The target is UPF0102 protein A2907_02815, from the Parcubacteria group.

Target sequence: MDNITTGKYGENLATEFLMKKGYRILERNFKKPWGELDIIAEHGSDIIFIEVKTQNKDNRFFIKPEENITPFKKKQLIKSAGGYLAFKRRLDNKWRIDVIAVELSVGGISDIRHIENAVTE

Starting binder sequence: QSNRPKTRAERLEEQRQTPLRFLRFLRREERELEADGNADPADLAFTRSLIRKSVAARREVEAAQQ

The predicted pose of the binder on its target:
Amino acid sequence: MDNITTGKYGENLATEFLMKKGYRILERNFKKPWGELDIIAEHGSDIIFIEVKTQNKDNRFFIKPEENITPFKKKQLIKSAGGYLAFKRRLDNKWRIDVIAVELSVGGISDIRHIENAVTE
Amino acid sequence: QSNRPKTRAERLEEQRQTPLRFLRFLRREERELEADGNADPADLAFTRSLIRKSVAARREVEAAQQ
Repeated sequence: MDNITTGKYGENLATEFLMKKGYRILERNFKKPWGELDIIAEHGSDIIFIEVKTQNKDNRFFIKPEENITPFKKKQLIKSAGGYLAFKRRLDNKWRIDVIAVELSVGGISDIRHIENAVTE
Repeated sequence: QSNRPKTRAERLEEQRQTPLRFLRFLRREERELEADGNADPADLAFTRSLIRKSVAARREVEAAQQ
């Protein structure tokens, strides 16, 4: 499975996982010149932005996906989230940025981890 | 070692991404971009746009609560 197919598969799994947890999916693959967002969901009164990180578990040098988010990437995600809220006129909402880490193995899905509030400034 | 499970108190503190907290982030980001001689002008313009919109949104909420 190539990297593009793996990423799309991981995002689909993350979406299903969120829906089973009672999240309502608002948008996927939101793209504007100023930013990109993988999954945007609503849970209670909060807007939740989800960055999906998918990696094959068979890589013995696997670094947990949440540990690969640089300070620059965190700022970009936070500004992209703010851009979405501005675009939808929802800047008065409470919101957070989560990571869903999807680990794939030869036999299928190995693990899905949901790290709430994984991206803060 | 960012993978340590967060306590409930830590999660509650972080879940407070509120309009005020976001505005403080944006103002800090603006200062950093202004000080950076290599900053992308589009990034600074976008940040300033978000500040203006965040201020307007906060004023609307404050007016509705009065």

Every structure and binding outcome here is a computed prediction, and nothing has been measured.

## Variant 1: position 47

Does mutating the binder's threonine 47 to isoleucine damage the interface? Yes, predicted binding suffers relative to the starting design, which is the current lead. In helix 2, Thr47 only grazes the target's Lys79, whereas Ile47 packs against it. However, the binder's Asp43 loses its salt bridge to that lysine, and Phe46 stops packing on it. The larger side chain may displace more useful partners.

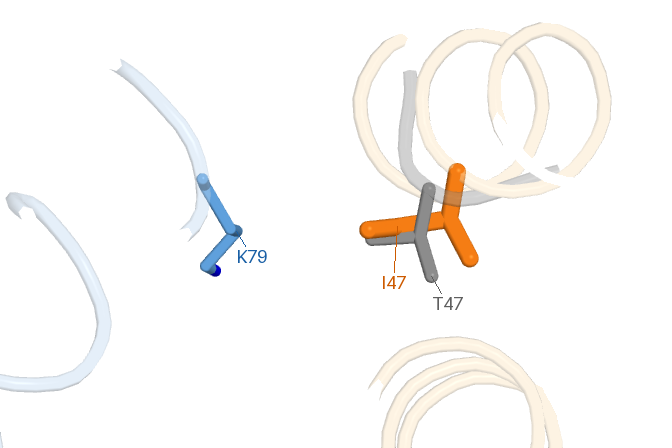
Threonine 47 to isoleucine beside the target's Lys79, with the old side chain gray, the new one orange and target residues blue. The close-ups each come from a single predicted structure, whose polar contacts are dashed; only those that persist from model to model count as bonds in the text.

## Variant 2: position 15

Up, down or flat: where does predicted binding go after glutamine 15 to glutamate? Flat. Gln15, in helix 1, has no steady target contact. Glu15 packs on the target's Lys94 but forms no salt bridge, and brings no evident benefit.

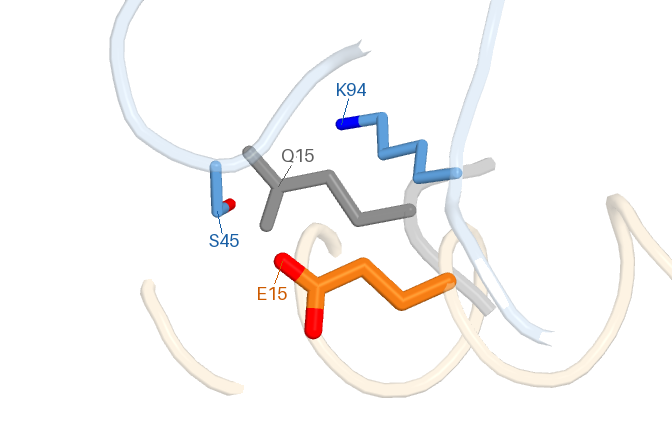
Glutamine 15 to glutamate near the target's Ser45 and Lys94.

## Variant 3: position 1

Would glutamine 1 to lysine be a step backward? No, the prediction is more like standing still. Neither side chain at the tip of the binder's opening loop steadily touches the target.

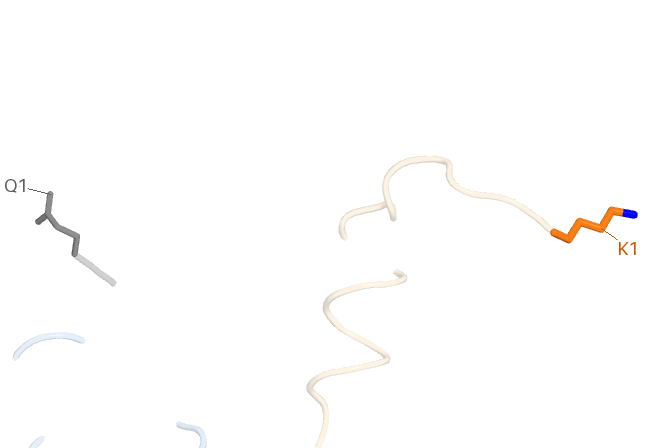
Glutamine 1 to lysine, with no target residue close enough to draw.

## Variant 4: position 50

After leucine 50 to histidine, does the binder hold the target more or less avidly? Far less avidly, the prediction suggests. Leu50, in helix 2, packs on the target's Lys79, while the variant has no reliable pose. Lysine's hydrocarbon stem plausibly suits leucine better than a polar ring.

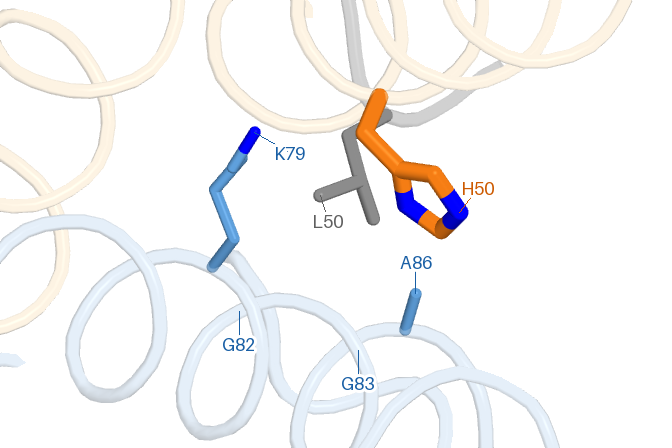
Leucine 50 to histidine, laid onto the earlier pose by the target's Lys79, Gly82, Gly83 and Ala86.

## Variant 5: position 3

Is the asparagine 3 to tyrosine variant a better binder than the current lead? No, they are predicted to be on par. Neither loop residue makes steady target contact. Elsewhere, the binder's Arg16 forms a salt bridge with the target's Asp46, and the binder's Gln17 hydrogen-bonds to the target's Glu121, without apparent gain.

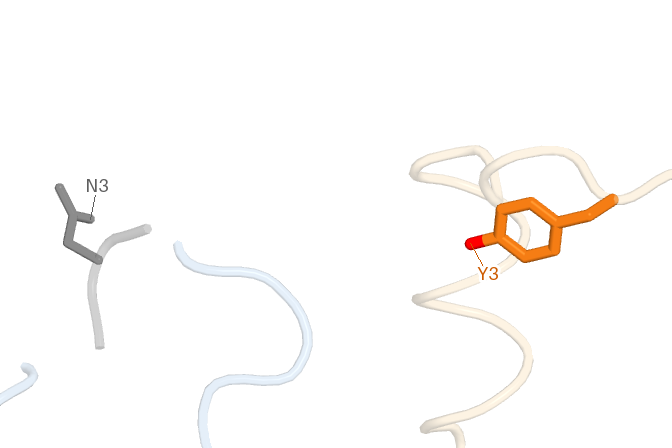
Asparagine 3 to tyrosine, with no target residue close enough to draw.

## Variant 6: position 6

Does lysine 6 to arginine harm the interface? No, binding is expected to hold. The mutation keeps the positive charge in the opening loop, and neither residue engages the target consistently.

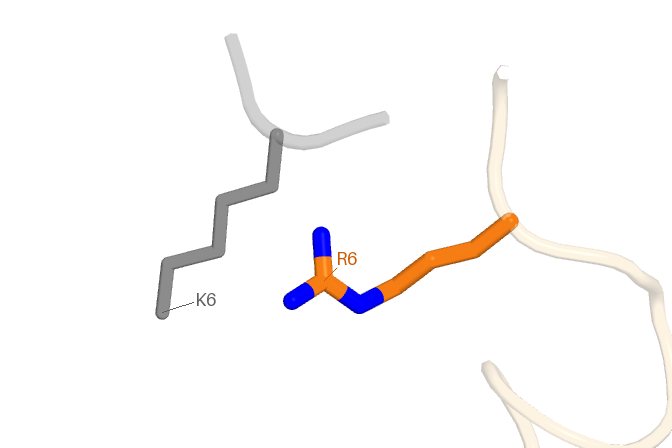
Lysine 6 to arginine, with no target residue close enough to draw.

## Variant 7: position 14

Does predicted binding rise, fall or stay level after glutamate 14 to isoleucine? It stays level. This helix 1 position lacks steady target contact before and after. The binder's Arg16 comes near the target's similarly charged Lys94, at no evident cost.

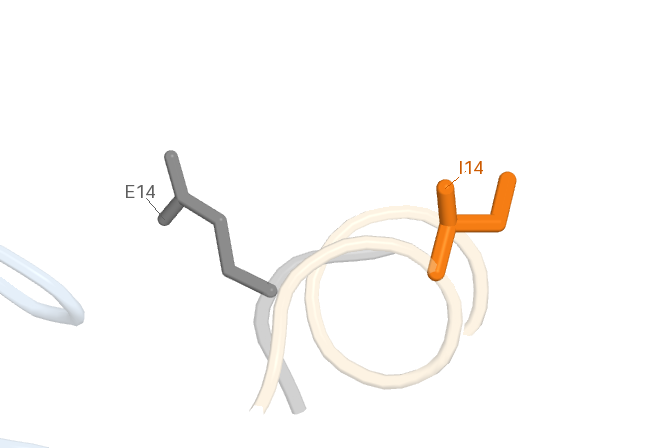
Glutamate 14 to isoleucine, with no target residue close enough to draw.

## Variant 8: position 14

Would glutamate 14 to serine set the binder back? No, its predicted binding stands still. Like glutamate, serine finds no lasting partner on the target. The salt bridge from the binder's Arg16 to the target's Asp46 appears again, still without benefit.

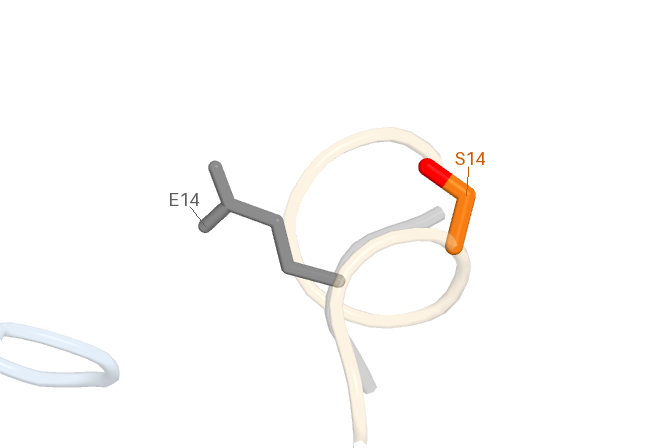
Glutamate 14 to serine, with no target residue close enough to draw.

## Variant 9: position 15

After glutamine 15 to glycine, is binding more or less avid? More avid, according to the prediction. Where Gln15 has no steady contact, Gly15 brushes the target's Asn117 and Thr120. The binder's Arg8 gains a salt bridge to the target's Glu116, while the binder's Leu12 packs on that glutamate and makes a backbone hydrogen bond to the target's Asn117. Removing the side chain may let this stretch settle closer. The variant becomes the current lead, and Gly15 carries forward.

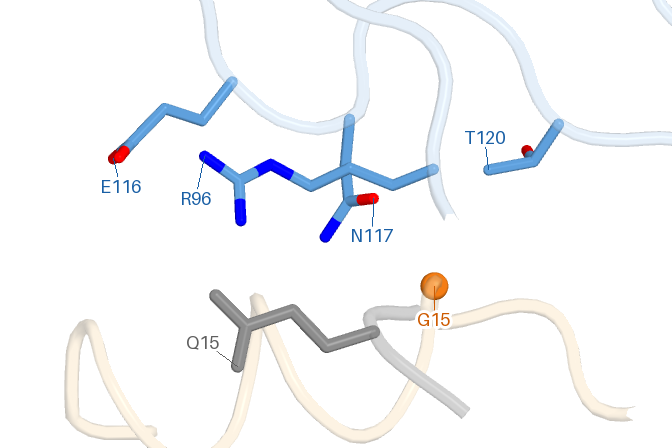
Glutamine 15 to glycine near the target's Arg96, Glu116, Asn117 and Thr120.

## Variant 10: position 29

Does glutamate 29 to leucine make a better binder than the current lead? No, it is predicted to be a far poorer one. Glu29, in helix 1, forms salt bridges with the target's Lys75 and Lys79 and packs on the latter. With leucine, no dependable pose emerges, probably because an uncharged side chain cannot replace those bridges.

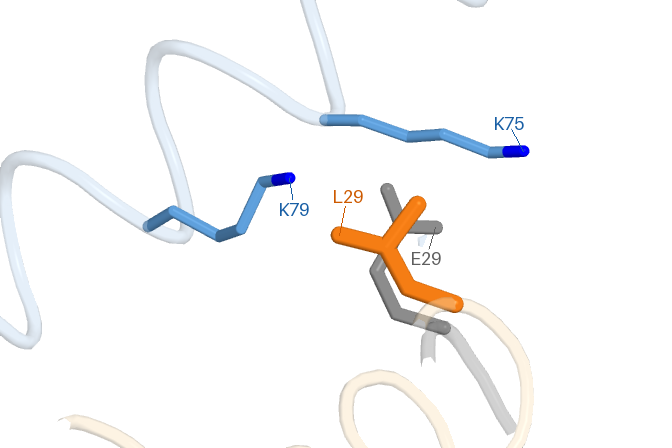
Glutamate 29 to leucine, laid onto the earlier pose by the target's Lys75 and Lys79.

## Variant 11: position 25

Does phenylalanine 25 to methionine damage the interface? Yes, predicted binding suffers badly. From helix 1, Phe25 packs on the target's Lys75, Ile78, Lys79 and Glu121, but Met25 loses both lysines. The binder's Phe22 also leaves the target's Ile78. The target's Glu121 loses bonds to the binder's Gln17 and Arg21, though it gains one to Arg28. A broad ring seems to cover this surface better than a slender chain.

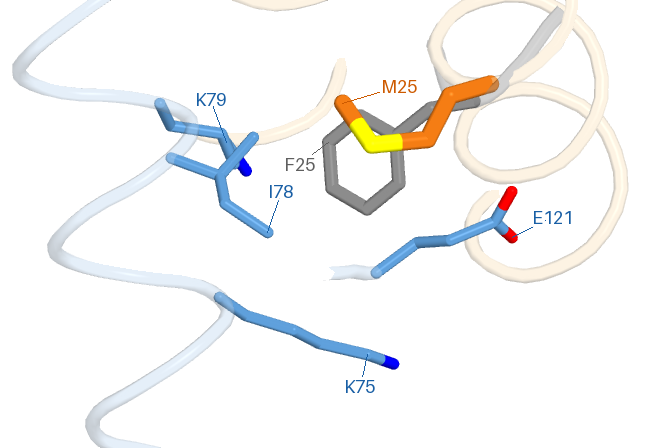
Phenylalanine 25 to methionine among the target's Lys75, Ile78, Lys79 and Glu121.

## Variant 12: position 26

Up, down or flat: what is predicted after leucine 26 to phenylalanine? Down. Leu26, in helix 1, just skims the target's Lys79, while Phe26 packs on it and on the target's Gly82. The pose shifts, trading the binder's contacts with the target's Glu116 and Asn117 for others at its Asp46, Asp92 and Lys94. The ring may be too bulky for the original fit.

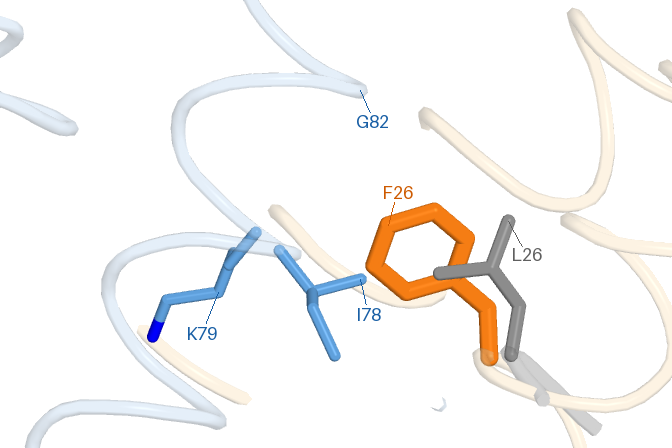
Leucine 26 to phenylalanine beside the target's Ile78, Lys79 and Gly82.

## Variant 13: position 57

Would alanine 57 to leucine be a step backward? No, predicted binding hardly moves. Ala57, in helix 2, lightly touches the target's Leu91, and Leu57 packs on both that residue and the target's Asp92. The binder's Asp43 also gains a hydrogen bond to the target's Gln76. These added contacts do not explain the flat result.

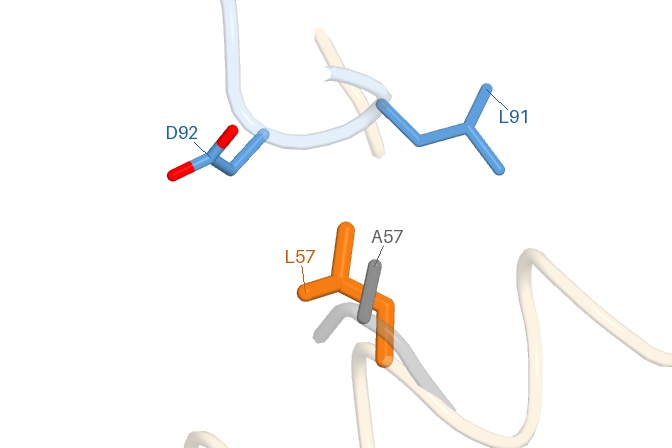
Alanine 57 to leucine beside the target's Leu91 and Asp92.

## Variant 14: position 22

After phenylalanine 22 to tryptophan, does the binder grip more or less avidly? Much less avidly, by prediction. Phe22, in helix 1, sits against the target's Ile78, Gly82, Leu91 and Trp95, a largely hydrophobic patch. Trp22 loses the leucine contact. In helix 2, the binder's Phe46 and Leu50 both stop packing on the target's Lys79, and Phe46 leaves the target's Gly83. The larger ring may wedge the surfaces apart.

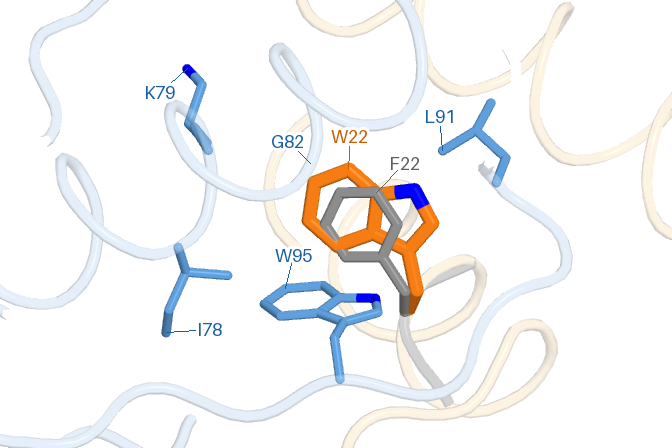
Phenylalanine 22 to tryptophan among the target's Ile78, Lys79, Gly82, Leu91 and Trp95.

## Variant 15: position 19

Is the proline 19 to isoleucine variant better than the current lead? Yes, it is predicted to be the better binder. Pro19, in helix 1, packs on the target's Asp92. Ile19 keeps that contact and adds the target's Leu91, on which the binder's Ala57 now packs too. Fuller hydrophobic cover probably helps, and isoleucine also restores a backbone NH that proline lacks.

The gain comes although the binder's Lys6 nears the target's like-charged Lys94, and the contacts with the target's Glu116 and Asn117 vanish, so those appear dispensable. This variant, with Gly15 and Ile19, becomes the current lead.

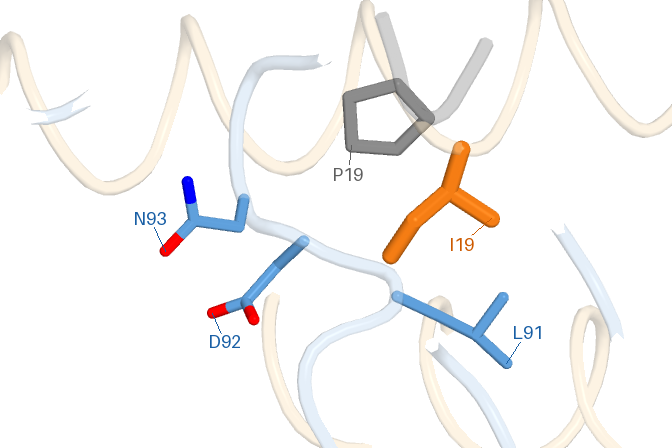
Proline 19 to isoleucine beside the target's Leu91, Asp92 and Asn93.

## Variant 16: position 32

Does glutamate 32 to leucine hurt the interface? No, predicted binding holds. Glu32, in helix 1, forms a salt bridge with the target's Lys75, which Leu32 merely brushes. The binder's Thr47 gains a hydrogen bond to the target's Lys79. That may compensate, or the bridge may matter little while the binder's Glu29 remains.

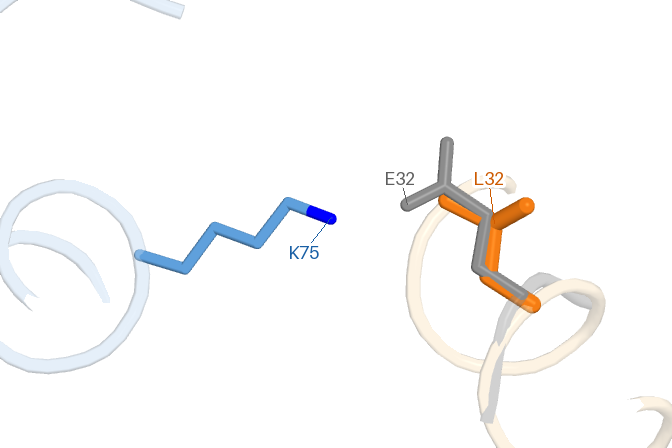
Glutamate 32 to leucine beside the target's Lys75.

## Variant 17: position 14

Is predicted binding up, down or flat after glutamate 14 to aspartate? Flat. In the current lead, Glu14 grazes the target's Lys94, and the shorter Asp14 makes no steady contact. As with isoleucine and serine, the position seems to contribute little.

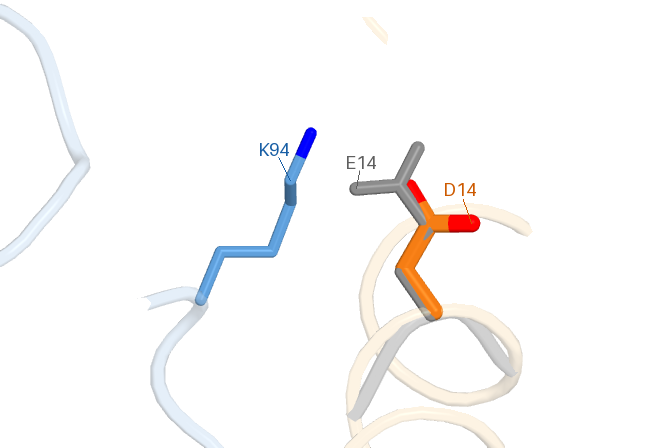
Glutamate 14 to aspartate near the target's Lys94.

## Variant 18: position 22

Would phenylalanine 22 to glycine be a step backward? Yes, predicted binding worsens sharply. Glycine removes the ring that packs on the target's Ile78, Gly82, Leu91 and Trp95, and the variant has no trustworthy pose. Together with the tryptophan result, this suggests that the site needs filling, but only to about phenylalanine's size.

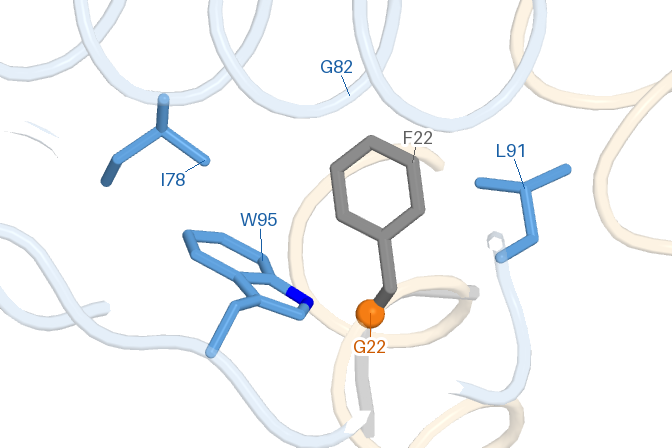
Phenylalanine 22 to glycine, laid onto the earlier pose by the target's Ile78, Gly82, Leu91 and Trp95.

## Variant 19: position 15

After glycine 15 to leucine, is binding more or less avid? Far less avid, the prediction indicates. Gly15 here just touches the target's Asp92, whereas Leu15 packs on its Asn93 and Lys94. The binder's Glu14 gains a salt bridge to that lysine, but the binder's Glu60 nears the target's negative Asp92. The binder's Ile19 loses the target's Leu91, and the binder's Asp43 and Leu50 lose the target's Lys79.

Glutamine and glutamate perform alike here and glycine improves on glutamine, so having no side chain may allow the best fit. Leucine seems to pull the binder off more valuable contacts.

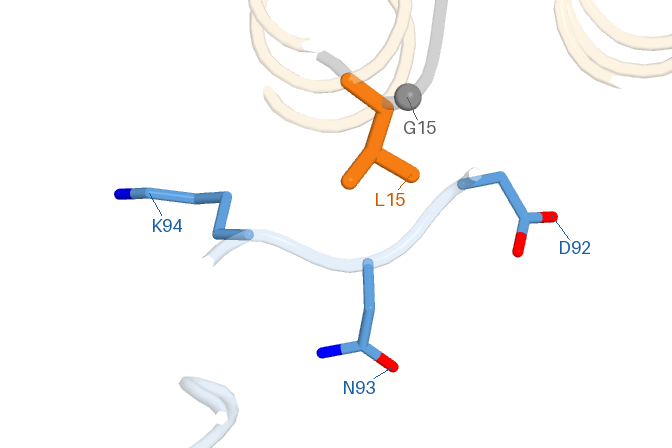
Glycine 15 to leucine beside the target's Asp92, Asn93 and Lys94.

## What this target wants

The best design combines glutamine 15 to glycine with proline 19 to isoleucine. It has a confidently modelled interface and is predicted to bind far better than the starting design.

Final binder sequence: QSNRPKTRAERLEEGRQTILRFLRFLRREERELEADGNADPADLAFTRSLIRKSVAARREVEAAQQ

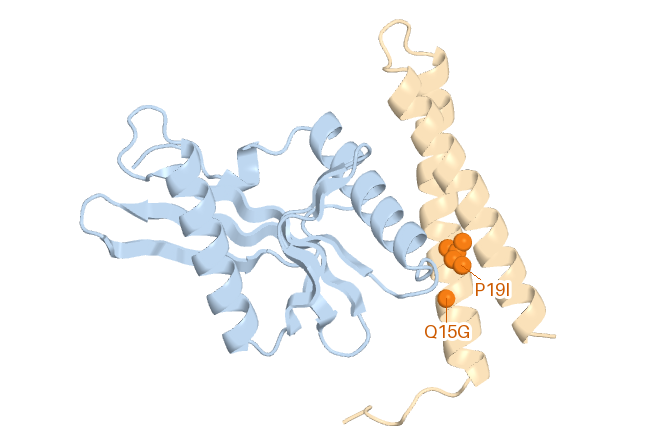
The final complex, with the target pale blue, the binder pale orange and the side chains that differ from the start as orange spheres.

The predictions favor a hydrophobic center: the binder's Phe22 against the target's Ile78, Gly82, Leu91 and Trp95, and the binder's Phe25 across the target's Lys75, Ile78, Lys79 and Glu121. Isoleucine at binder position 19 extends the cover of the target's Leu91, and glycine is preferred at position 15.

The target's Lys79 appears to want both an opposite charge and nonpolar packing. The binder's Glu29 pairs with it and with the target's Lys75, while the binder's Leu50 lies against it. The binder's Asp43 and Phe46 also engage it, though neither is tested directly. Binder positions 1, 3, 6, 14, 32 and 57 tolerate the mutations tried.

The predictions disfavor removing the charge at binder position 29, placing histidine at 50, enlarging or removing the ring at 22, or swapping the ring at 25 for methionine. They also disfavor leucine at 15, phenylalanine at 26 and isoleucine at 47, each of which gains local packing while the binder loses contacts elsewhere.